# Design review: an antibody Fv against translation initiation factor IF-1

The target was bacterial IF-1, a small protein that helps start translation on the ribosome. Its site combined the N-terminal segment, a partly hydrophobic patch of strands, and a loop carrying proline, tyrosine and leucine.

Target sequence: MAKEDCIEMQGTILETLPNTMFRVELENGHVVTAHISGKMRKNYIRILTGDKVTVEMTPYDLSKGRIIFRSR

Starting design: VH: QVQLVQSGAEVKKPGASVKVSCKGSGYNFKDHLVHWVRQAPGQRLEWIGEIIPLFRKTKYNQKFKGRVTLTVDISASTAYMELSSLRSEDTAVYYCARLRLLGGVIAIDIWGQGTLVTVSS VL: DVVMTQSPLSLPVTPGEPASISCRSSQSLLRSNGSRALNWYLQKPGQSPQLLIYGASNRFSGVPDRFSGSGSGTDFTLKISRVEAEDVGVYYCMQSLENPHTFGQGTKVEIK

This is the structural model for those sequences.
């Protein structure tokens, strides 16, 4: 997806899913299924229920996202 | 079945407004951008604008100079396009469409059936 | 705006013969991820447009394999290996690289 088409929002991990995927509730209440970014995977970033994350989405499918950052 | 169903044809006088509806079914309406396109007789297909339903965020073609307003009713899975200050050159078939990301490429995969708007004195 | 130019604008064909439609963009449609932001649509008589090819060369679900697409960064071709009666209509190319997304003029394919 092109950079200018991406939407970033903060969210909270609701549950972990198989294959390093996660259900995330965004700050506006919208729920997405997201995977971790390759960068976060390479750095062995663990993501747990309740964690605050930044999710990158495309306006062409807002049911899916990519977790690009974990905050504390 | 995924589909977009538009409101029926309209006949308008110059200076009036028209509001076309576009109901999505068979998919999660709020998750996908709605594109609006028109085709006047003998003219190219022409982009009008787009709306991201979840955020109600819009982008418009400057050609329409603020005459177009895009809105949504998420609970009804319906998008609306209102075009004001109608002119005879606005006579066209108006389409709503869903954009998707297919293999890293943005494409329209579903079109509404079209709504003929005729502007005549 | 990215200008899309199709040729020919009218293409009378005999069933069973090949057909070829050209589309040229005013700037490269190659994205950084290697994909090409060029799509082809067919509008059959009395119908709304339908997607045939996305990303220059990928057939959409349910599209017969007699349709194929190819191209470079600015020059693209849709080919129909053997035209059938159901293939009549107006073919459009569309760029989806940047807003406003823009279309070619259309190529009317009809049986002669």
């Amino acid at each position: 997806m092109a950079k200018e088409d991406c939407i970033e929002m903060q969210g909270t991990i609701l549950e972990t899913l198989p294959n390093t995927m996660f259900r995330v509730e965004l700050e506006n209440g919208h729920v997405v299924t997201a995977h971790i970014s390759g960068k976060m995977r390479k750095n062995y970033i663990r993501i747990l229920t309740g964690d605050k994350v930044t999710v990158e989405m495309t306006p062409y499918d807002l049911s899916k996202g990519r977790i690009i950052f974990r905050s504390r | 079945q995924v589909q977009l169903v538009q409101s029926g044809a309209e006949v308008k006088k110059p200076g009036a407004s028209v509001k076309v509806s576009c109901k999505g079914s068979g998919y999660n309406f709020k998750d996908h951008l709605v594109h609006w396109v028109r085709q006047a007789p003998g003219q190219r297909l022409e982009w009008i604008g787009e709306i991201i339903p979840l955020f109600r965020k819009t982008k418009y073609n400057q050609k329409f100079k603020g005459r177009v307003t895009l809105t949504v009713d998420i609970s009804a899975s319906t998008a609306y396009m209102e075009l004001s200050s109608l002119r005879s050159e606005d006579t066209a078939v108006y389409y709503c469409a869903r954009l998707r990301l297919l293999g890293g490429v943005i494409a329209i995969d579903i079109w509404g059936q079209g709504t003929l708007v005729t502007v005549s004195s | 705006d990215v200008v899309m130019t199709q040729s020919p604008l009218s293409l009378p064909v005999t069933p069973g013969e090949p057909a070829s439609i050209s589309c040229r963009s005013s700037q490269s449609l190659l994205r950084s991820n290697g994909s090409r932001a060029l799509n082809w649509y067919l509008q059959k008589p009395g119908q709304s447009p339908q997607l045939l090819i996305y990303g220059a060369s990928n057939r959409f679900s349910g599209v017969p394999d007699r349709f194929s697409g190819s191209g470079s960064g600015t020059d693209f071709t849709l080919k129909i290996s053997r035209v059938e009666a159901e293939d009549v209509g107006v073919y459009y190319c569309m760029q989806s690289l940047e807003n406003p997304h823009t279309f070619g003029q259309g190529t009317k394919v009809e049986i002669k």

All structures and outcomes described here were computed from models of the interface, not measured. Binder residues carry H: for the heavy chain or L: for the light chain, and target residues have no prefix. Numbering is sequential along each chain and follows no antibody scheme. Each candidate was made from the incumbent, the best design at that point, and compared with it.

## The heavy-chain loops around Y60

Swapped into the starting design, H:I106->Y was predicted to impair binding. The CDR-H3 isoleucine had rested against Y60, and the tyrosine variant could not be placed reliably. A larger, flatter side chain may have fitted poorly beside the target's ring.

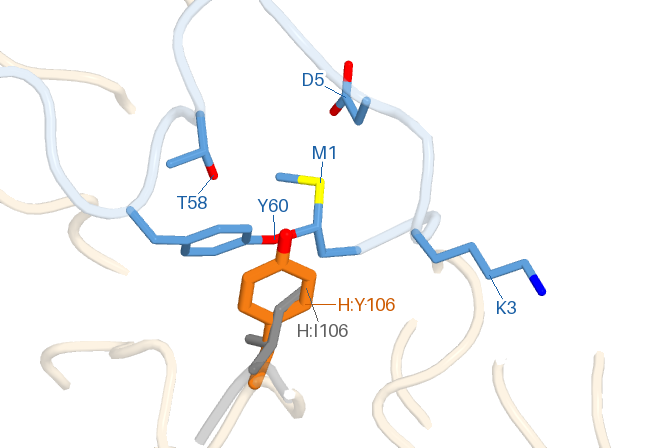
H:I106->Y is shown with the old side chain in gray, the new one in orange, and target residues M1, K3, D5, T58 and Y60 in blue. Each close-up shows one of several predicted models, with close polar atoms joined by dashes; the description keeps to bonds found in a majority of the models.

The H:L33->F + H:L54->Y candidate looked like a worse binder than the incumbent in the models. H:L33 in CDR-H1 had touched P59 and Y60 and shared a backbone hydrogen bond with P59, while H:L54 in CDR-H2 lay against H30 and L62. No dependable complex emerged with the aromatic replacements, either of which might have crowded its neighbours.

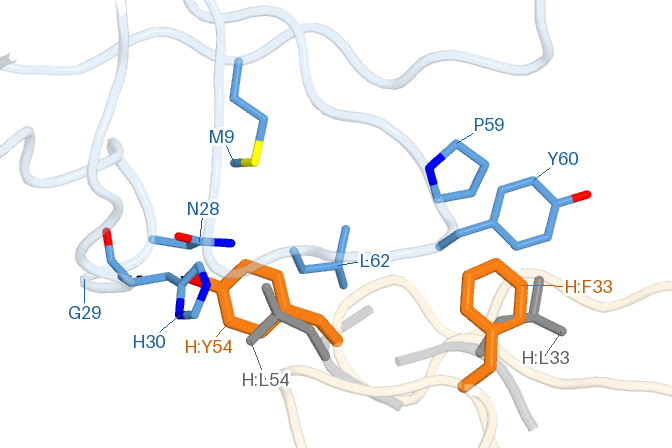
H:L33->F + H:L54->Y is shown near target residues including H30, P59, Y60 and L62.

In this binder, H:I106->R reduced predicted binding. It replaced the hydrophobic contact with Y60 by a long, charged side chain, and the binding geometry became uncertain. Together with the tyrosine result, this suggested a preference for a compact aliphatic residue.

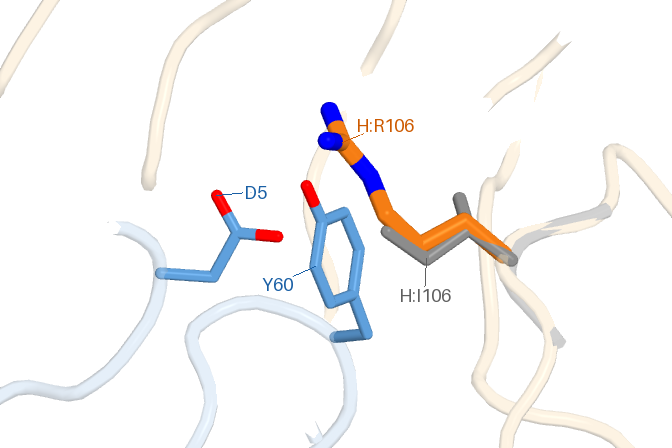
H:I106->R is overlaid on the earlier design's pose, beside D5 and Y60.

## The flanks at D5 and H30

When H:D31->L + H:K57->R + L:R31->F was applied, binding was expected to strengthen. H:R57 formed a salt bridge with D5, where the lysine had made no consistent contact. H:L31 leaned on H30, giving up the aspartate's contacts with L62 and S63, including a backbone hydrogen bond to L62. L:F31 only grazed A2 and E4, much as the arginine had grazed M1 and A2.

Hydrogen bonds from H:K30 to H30, H:H32 to Y60 and H:L33 to P59 also disappeared. The salt bridge plausibly helped offset these losses, although the mutations were not tested separately. All three were carried forward.

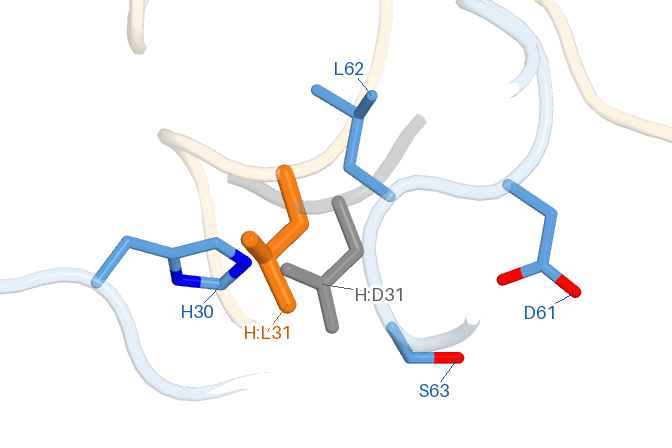
H:D31->L is shown with H30, D61, L62 and S63.

## The surface from P59 to L62

With H:L33->Y + H:L101->M applied, predicted binding was reduced. Both leucines had contacted Y60, and their replacements gave no trustworthy arrangement. An aromatic residue at H:33 had again accompanied a loss, but the methionine could also have contributed.

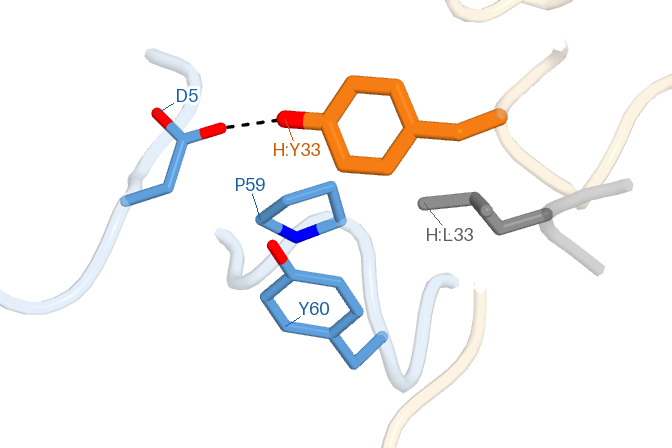
H:L33->Y is shown with D5, P59 and Y60.

Introduced into the incumbent, H:L54->R was predicted to impair binding severely. The leucine had nestled against H30 and L62, whereas the arginine variant had no reliable placement. Putting a charge against this partly nonpolar surface was probably costly.

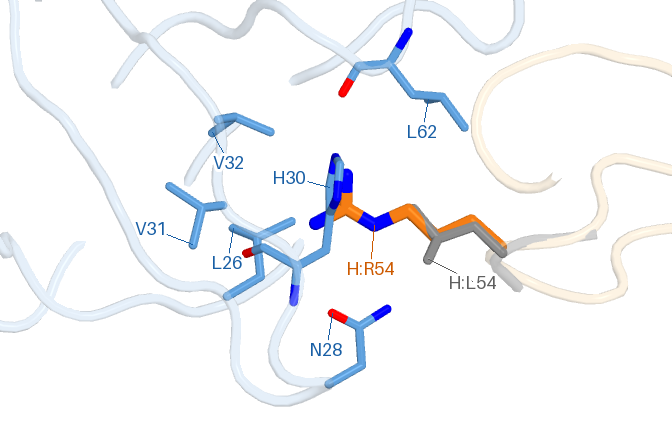
H:L54->R is overlaid on the earlier design's pose, among L26, N28, H30, V31, V32 and L62.

The H:I52->L + H:L101->Y candidate was modelled as a better binder than the incumbent. H:L52 kept the contact with P59 and also reached L62, perhaps because leucine branches farther from the backbone. H:Y101 stayed against Y60, now offering it an aromatic surface, and H:R57 gained contact with I7. Either mutation could have driven the gain, and both were kept.

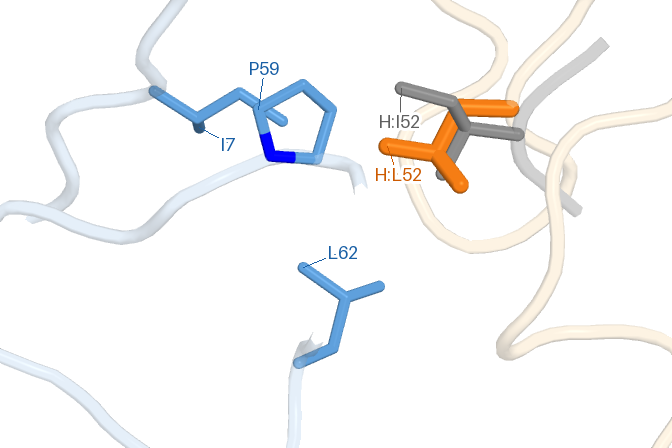
H:I52->L is shown with I7, P59 and L62.

## CDR-L3

In this binder, L:H101->F left predicted binding about the same. Neither side chain engaged the target consistently, which fitted the neutral result, although H:R57 lost its contact with I7. The mutation was not retained.

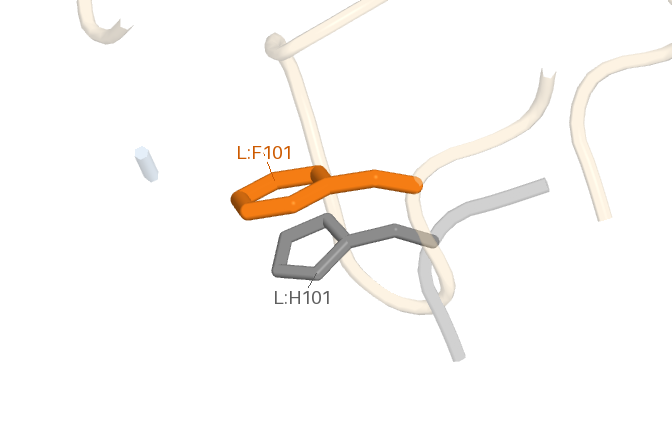
L:H101->F is shown with no target residue near enough to draw.

## The first and second CDRs

When H:R57->I was applied, binding was expected to weaken. Isoleucine still touched I7 but gave up the D5 salt bridge and the contact with P59. H:L33 gained contact with P59, and H:E50 no longer sat near the like-charged D5, yet these changes apparently did not compensate. This single mutation supported the value of a charge pair at D5.

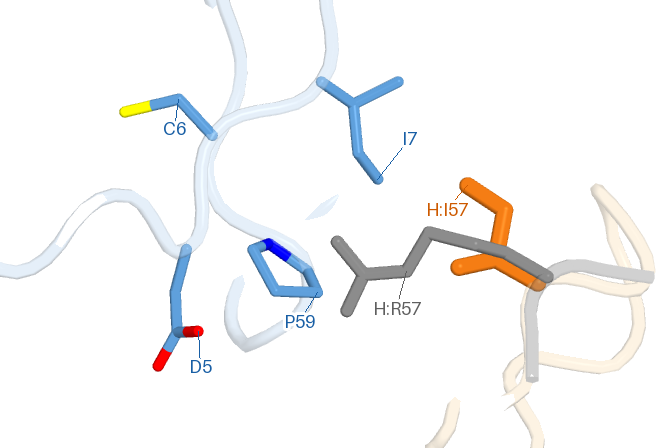
H:R57->I is shown with D5, C6, I7 and P59.

With H:L31->I + H:L33->R + L:S32->R applied, computed binding fell sharply. H:L31 had only brushed H30 and L62, and L:S32 had only brushed M1, while H:L33 sat against Y60. A charge at that hydrophobic contact was a plausible cause, but the complex was too uncertain to confirm it.

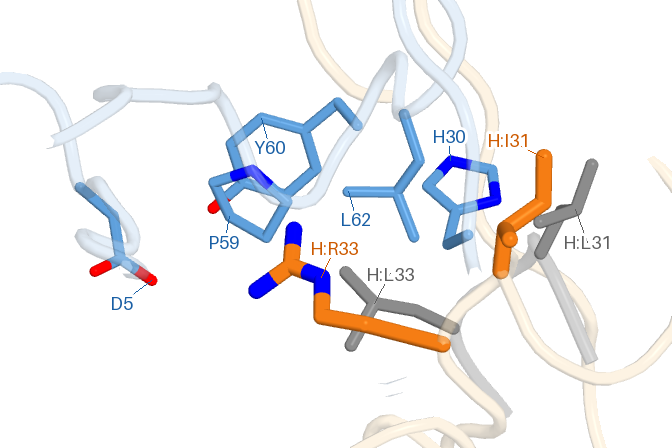
H:L31->I + H:L33->R is overlaid on the earlier design's pose, with D5, H30, P59, Y60 and L62.

The H:L54->W + H:I106->L candidate looked like a weaker binder than the incumbent in the predictions. Tryptophan kept H30 and reached G29 but lost L62, while H:L106 preserved the contact with Y60. Losing L62 was the more visible explanation, though the altered shape at H:106 could also have mattered.

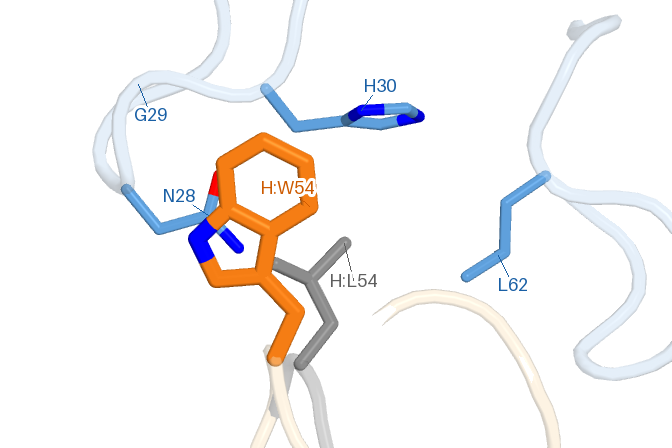
H:L54->W is shown with N28, G29, H30 and L62.

In this binder, H:L31->D + H:L33->P + H:R57->K greatly reduced predicted binding. The incumbent had light contacts from H:L31 to H30 and L62, H:L33 against Y60, and H:R57 bridging to D5 while touching I7 and P59. The candidate could not be positioned with confidence. Two mutations restored starting residues and may have undone an earlier gain, while proline may have distorted CDR-H1.

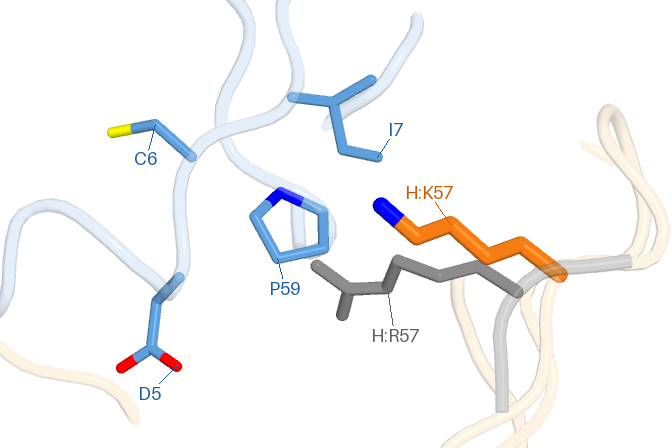
H:R57->K is shown with D5, C6, I7 and P59.

## The middle of CDR-H3

When H:G104->D was applied, the modelled hold on the target strengthened. Neither residue made a steady target contact, so direct interactions did not explain the result. Elsewhere, H:L31 settled against H30, H:L33 against P59 and H:Y101 against T58, while H:R57 left I7. Replacing a flexible glycine may have favored a useful loop shape. This candidate became the incumbent.

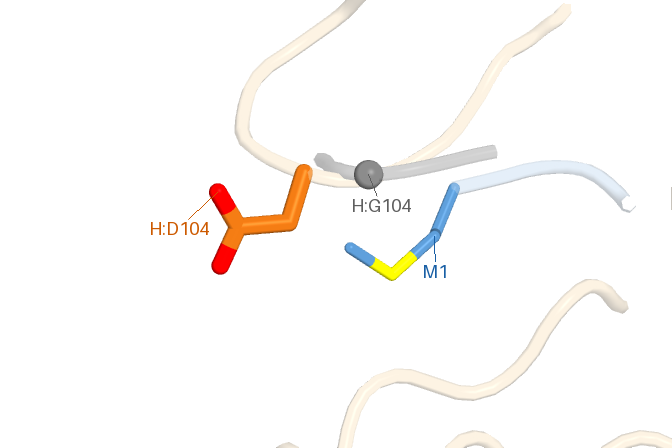
H:G104->D is shown with M1.

## The strand patch at I7 and M9

With H:F55->L + H:R57->V + L:L97->D applied, predicted binding was greatly reduced. H:F55 had covered I7, M9 and L62, H:R57 had paired with D5 and touched P59, and L:L97 had just reached A2. No reliable complex was obtained. The smaller side chain at H:55 and the missing charge at H:57 were both plausible causes, and the new aspartate could not be excluded.

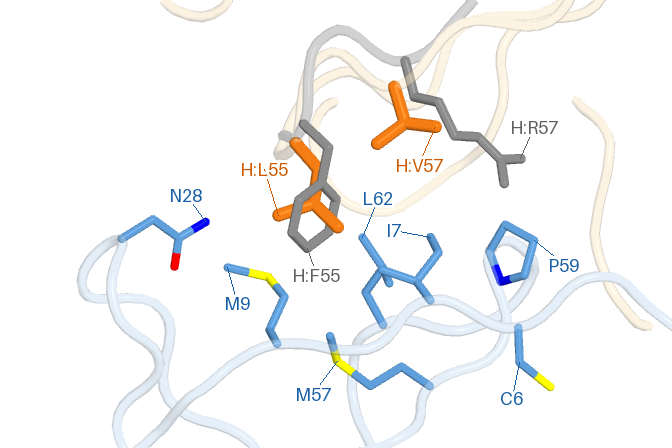
H:F55->L + H:R57->V is shown with target residues including I7, M9, P59 and L62.

Swapped into the incumbent, H:F55->Y + H:L99->F + L:A37->G was predicted to impair binding severely. H:Y55 retained I7, M9 and L62 and added M57, H:F99 stayed on Y60, and L:37 made no consistent contact in either form. H:L31 also gained L62, and H:Y101 gained M1. These contacts did not explain the loss. A buried hydroxyl, crowding at Y60 or a loosened CDR-L1 remained possibilities.

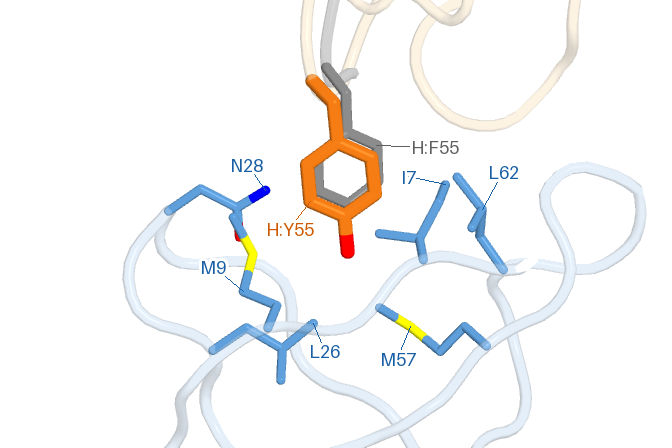
H:F55->Y is shown with I7, M9, L26, N28, M57 and L62.

## CDR-L1 and the target's N-terminus

The L:N33->D candidate looked like a better binder than the incumbent in the models. The asparagine had made no steady contact, whereas the similarly sized aspartate formed a salt bridge with K3. That lysine also gained contact with H:Y101 and a backbone hydrogen bond from H:D104, and H:L31 met L62. The added charge probably helped hold the N-terminal segment between the two chains, and the mutation was kept.

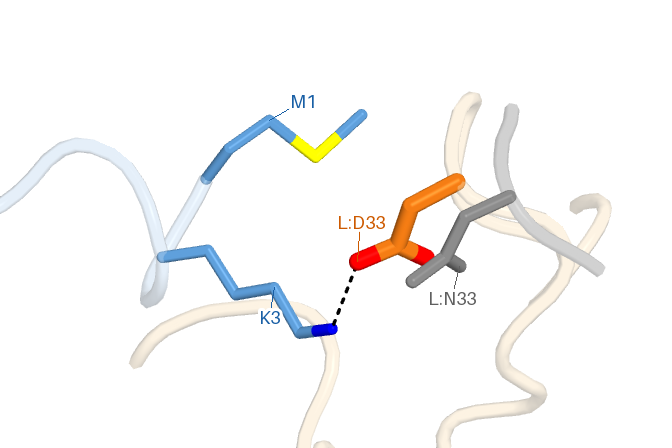
L:N33->D is shown with M1 and K3.

## The whole interface

The best design combined H:D31->L + H:I52->L + H:K57->R + H:L101->Y + H:G104->D + L:R31->F + L:N33->D. It was predicted to bind far better than the start, with moderate confidence in its modelled interface.

Final design: VH: QVQLVQSGAEVKKPGASVKVSCKGSGYNFKLHLVHWVRQAPGQRLEWIGEILPLFRRTKYNQKFKGRVTLTVDISASTAYMELSSLRSEDTAVYYCARLRYLGDVIAIDIWGQGTLVTVSS VL: DVVMTQSPLSLPVTPGEPASISCRSSQSLLFSDGSRALNWYLQKPGQSPQLLIYGASNRFSGVPDRFSGSGSGTDFTLKISRVEAEDVGVYYCMQSLENPHTFGQGTKVEIK

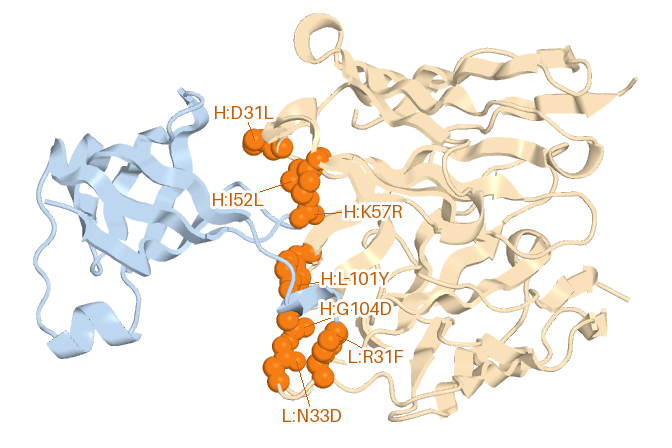
The final complex is shown with the target in pale blue, the binder in pale orange, and side chains that differ from the start as orange spheres.

The predictions favored a hydrophobic heavy-chain core flanked by complementary charges. Around P59 and Y60, they favored aliphatic side chains at H:33, H:99 and H:106, with tyrosine at H:101. Leucines at H:52 and H:54 shared L62, and phenylalanine at H:55 covered I7 and M9. Several of these preferences rested only on combined mutations.

At the edges, the models favored arginine at H:57 for D5, which also paired with H:K59, and aspartate at L:33 for K3. Aspartate was also preferred over glycine at H:104. The clearest changes to avoid were arginine at H:54, arginine or tyrosine at H:106, and removing the charge at H:57. Aromatics at H:54, replacement of H:F55, and aromatic, charged or proline residues at H:33 also warranted caution, since every combination containing them was predicted to bind less well.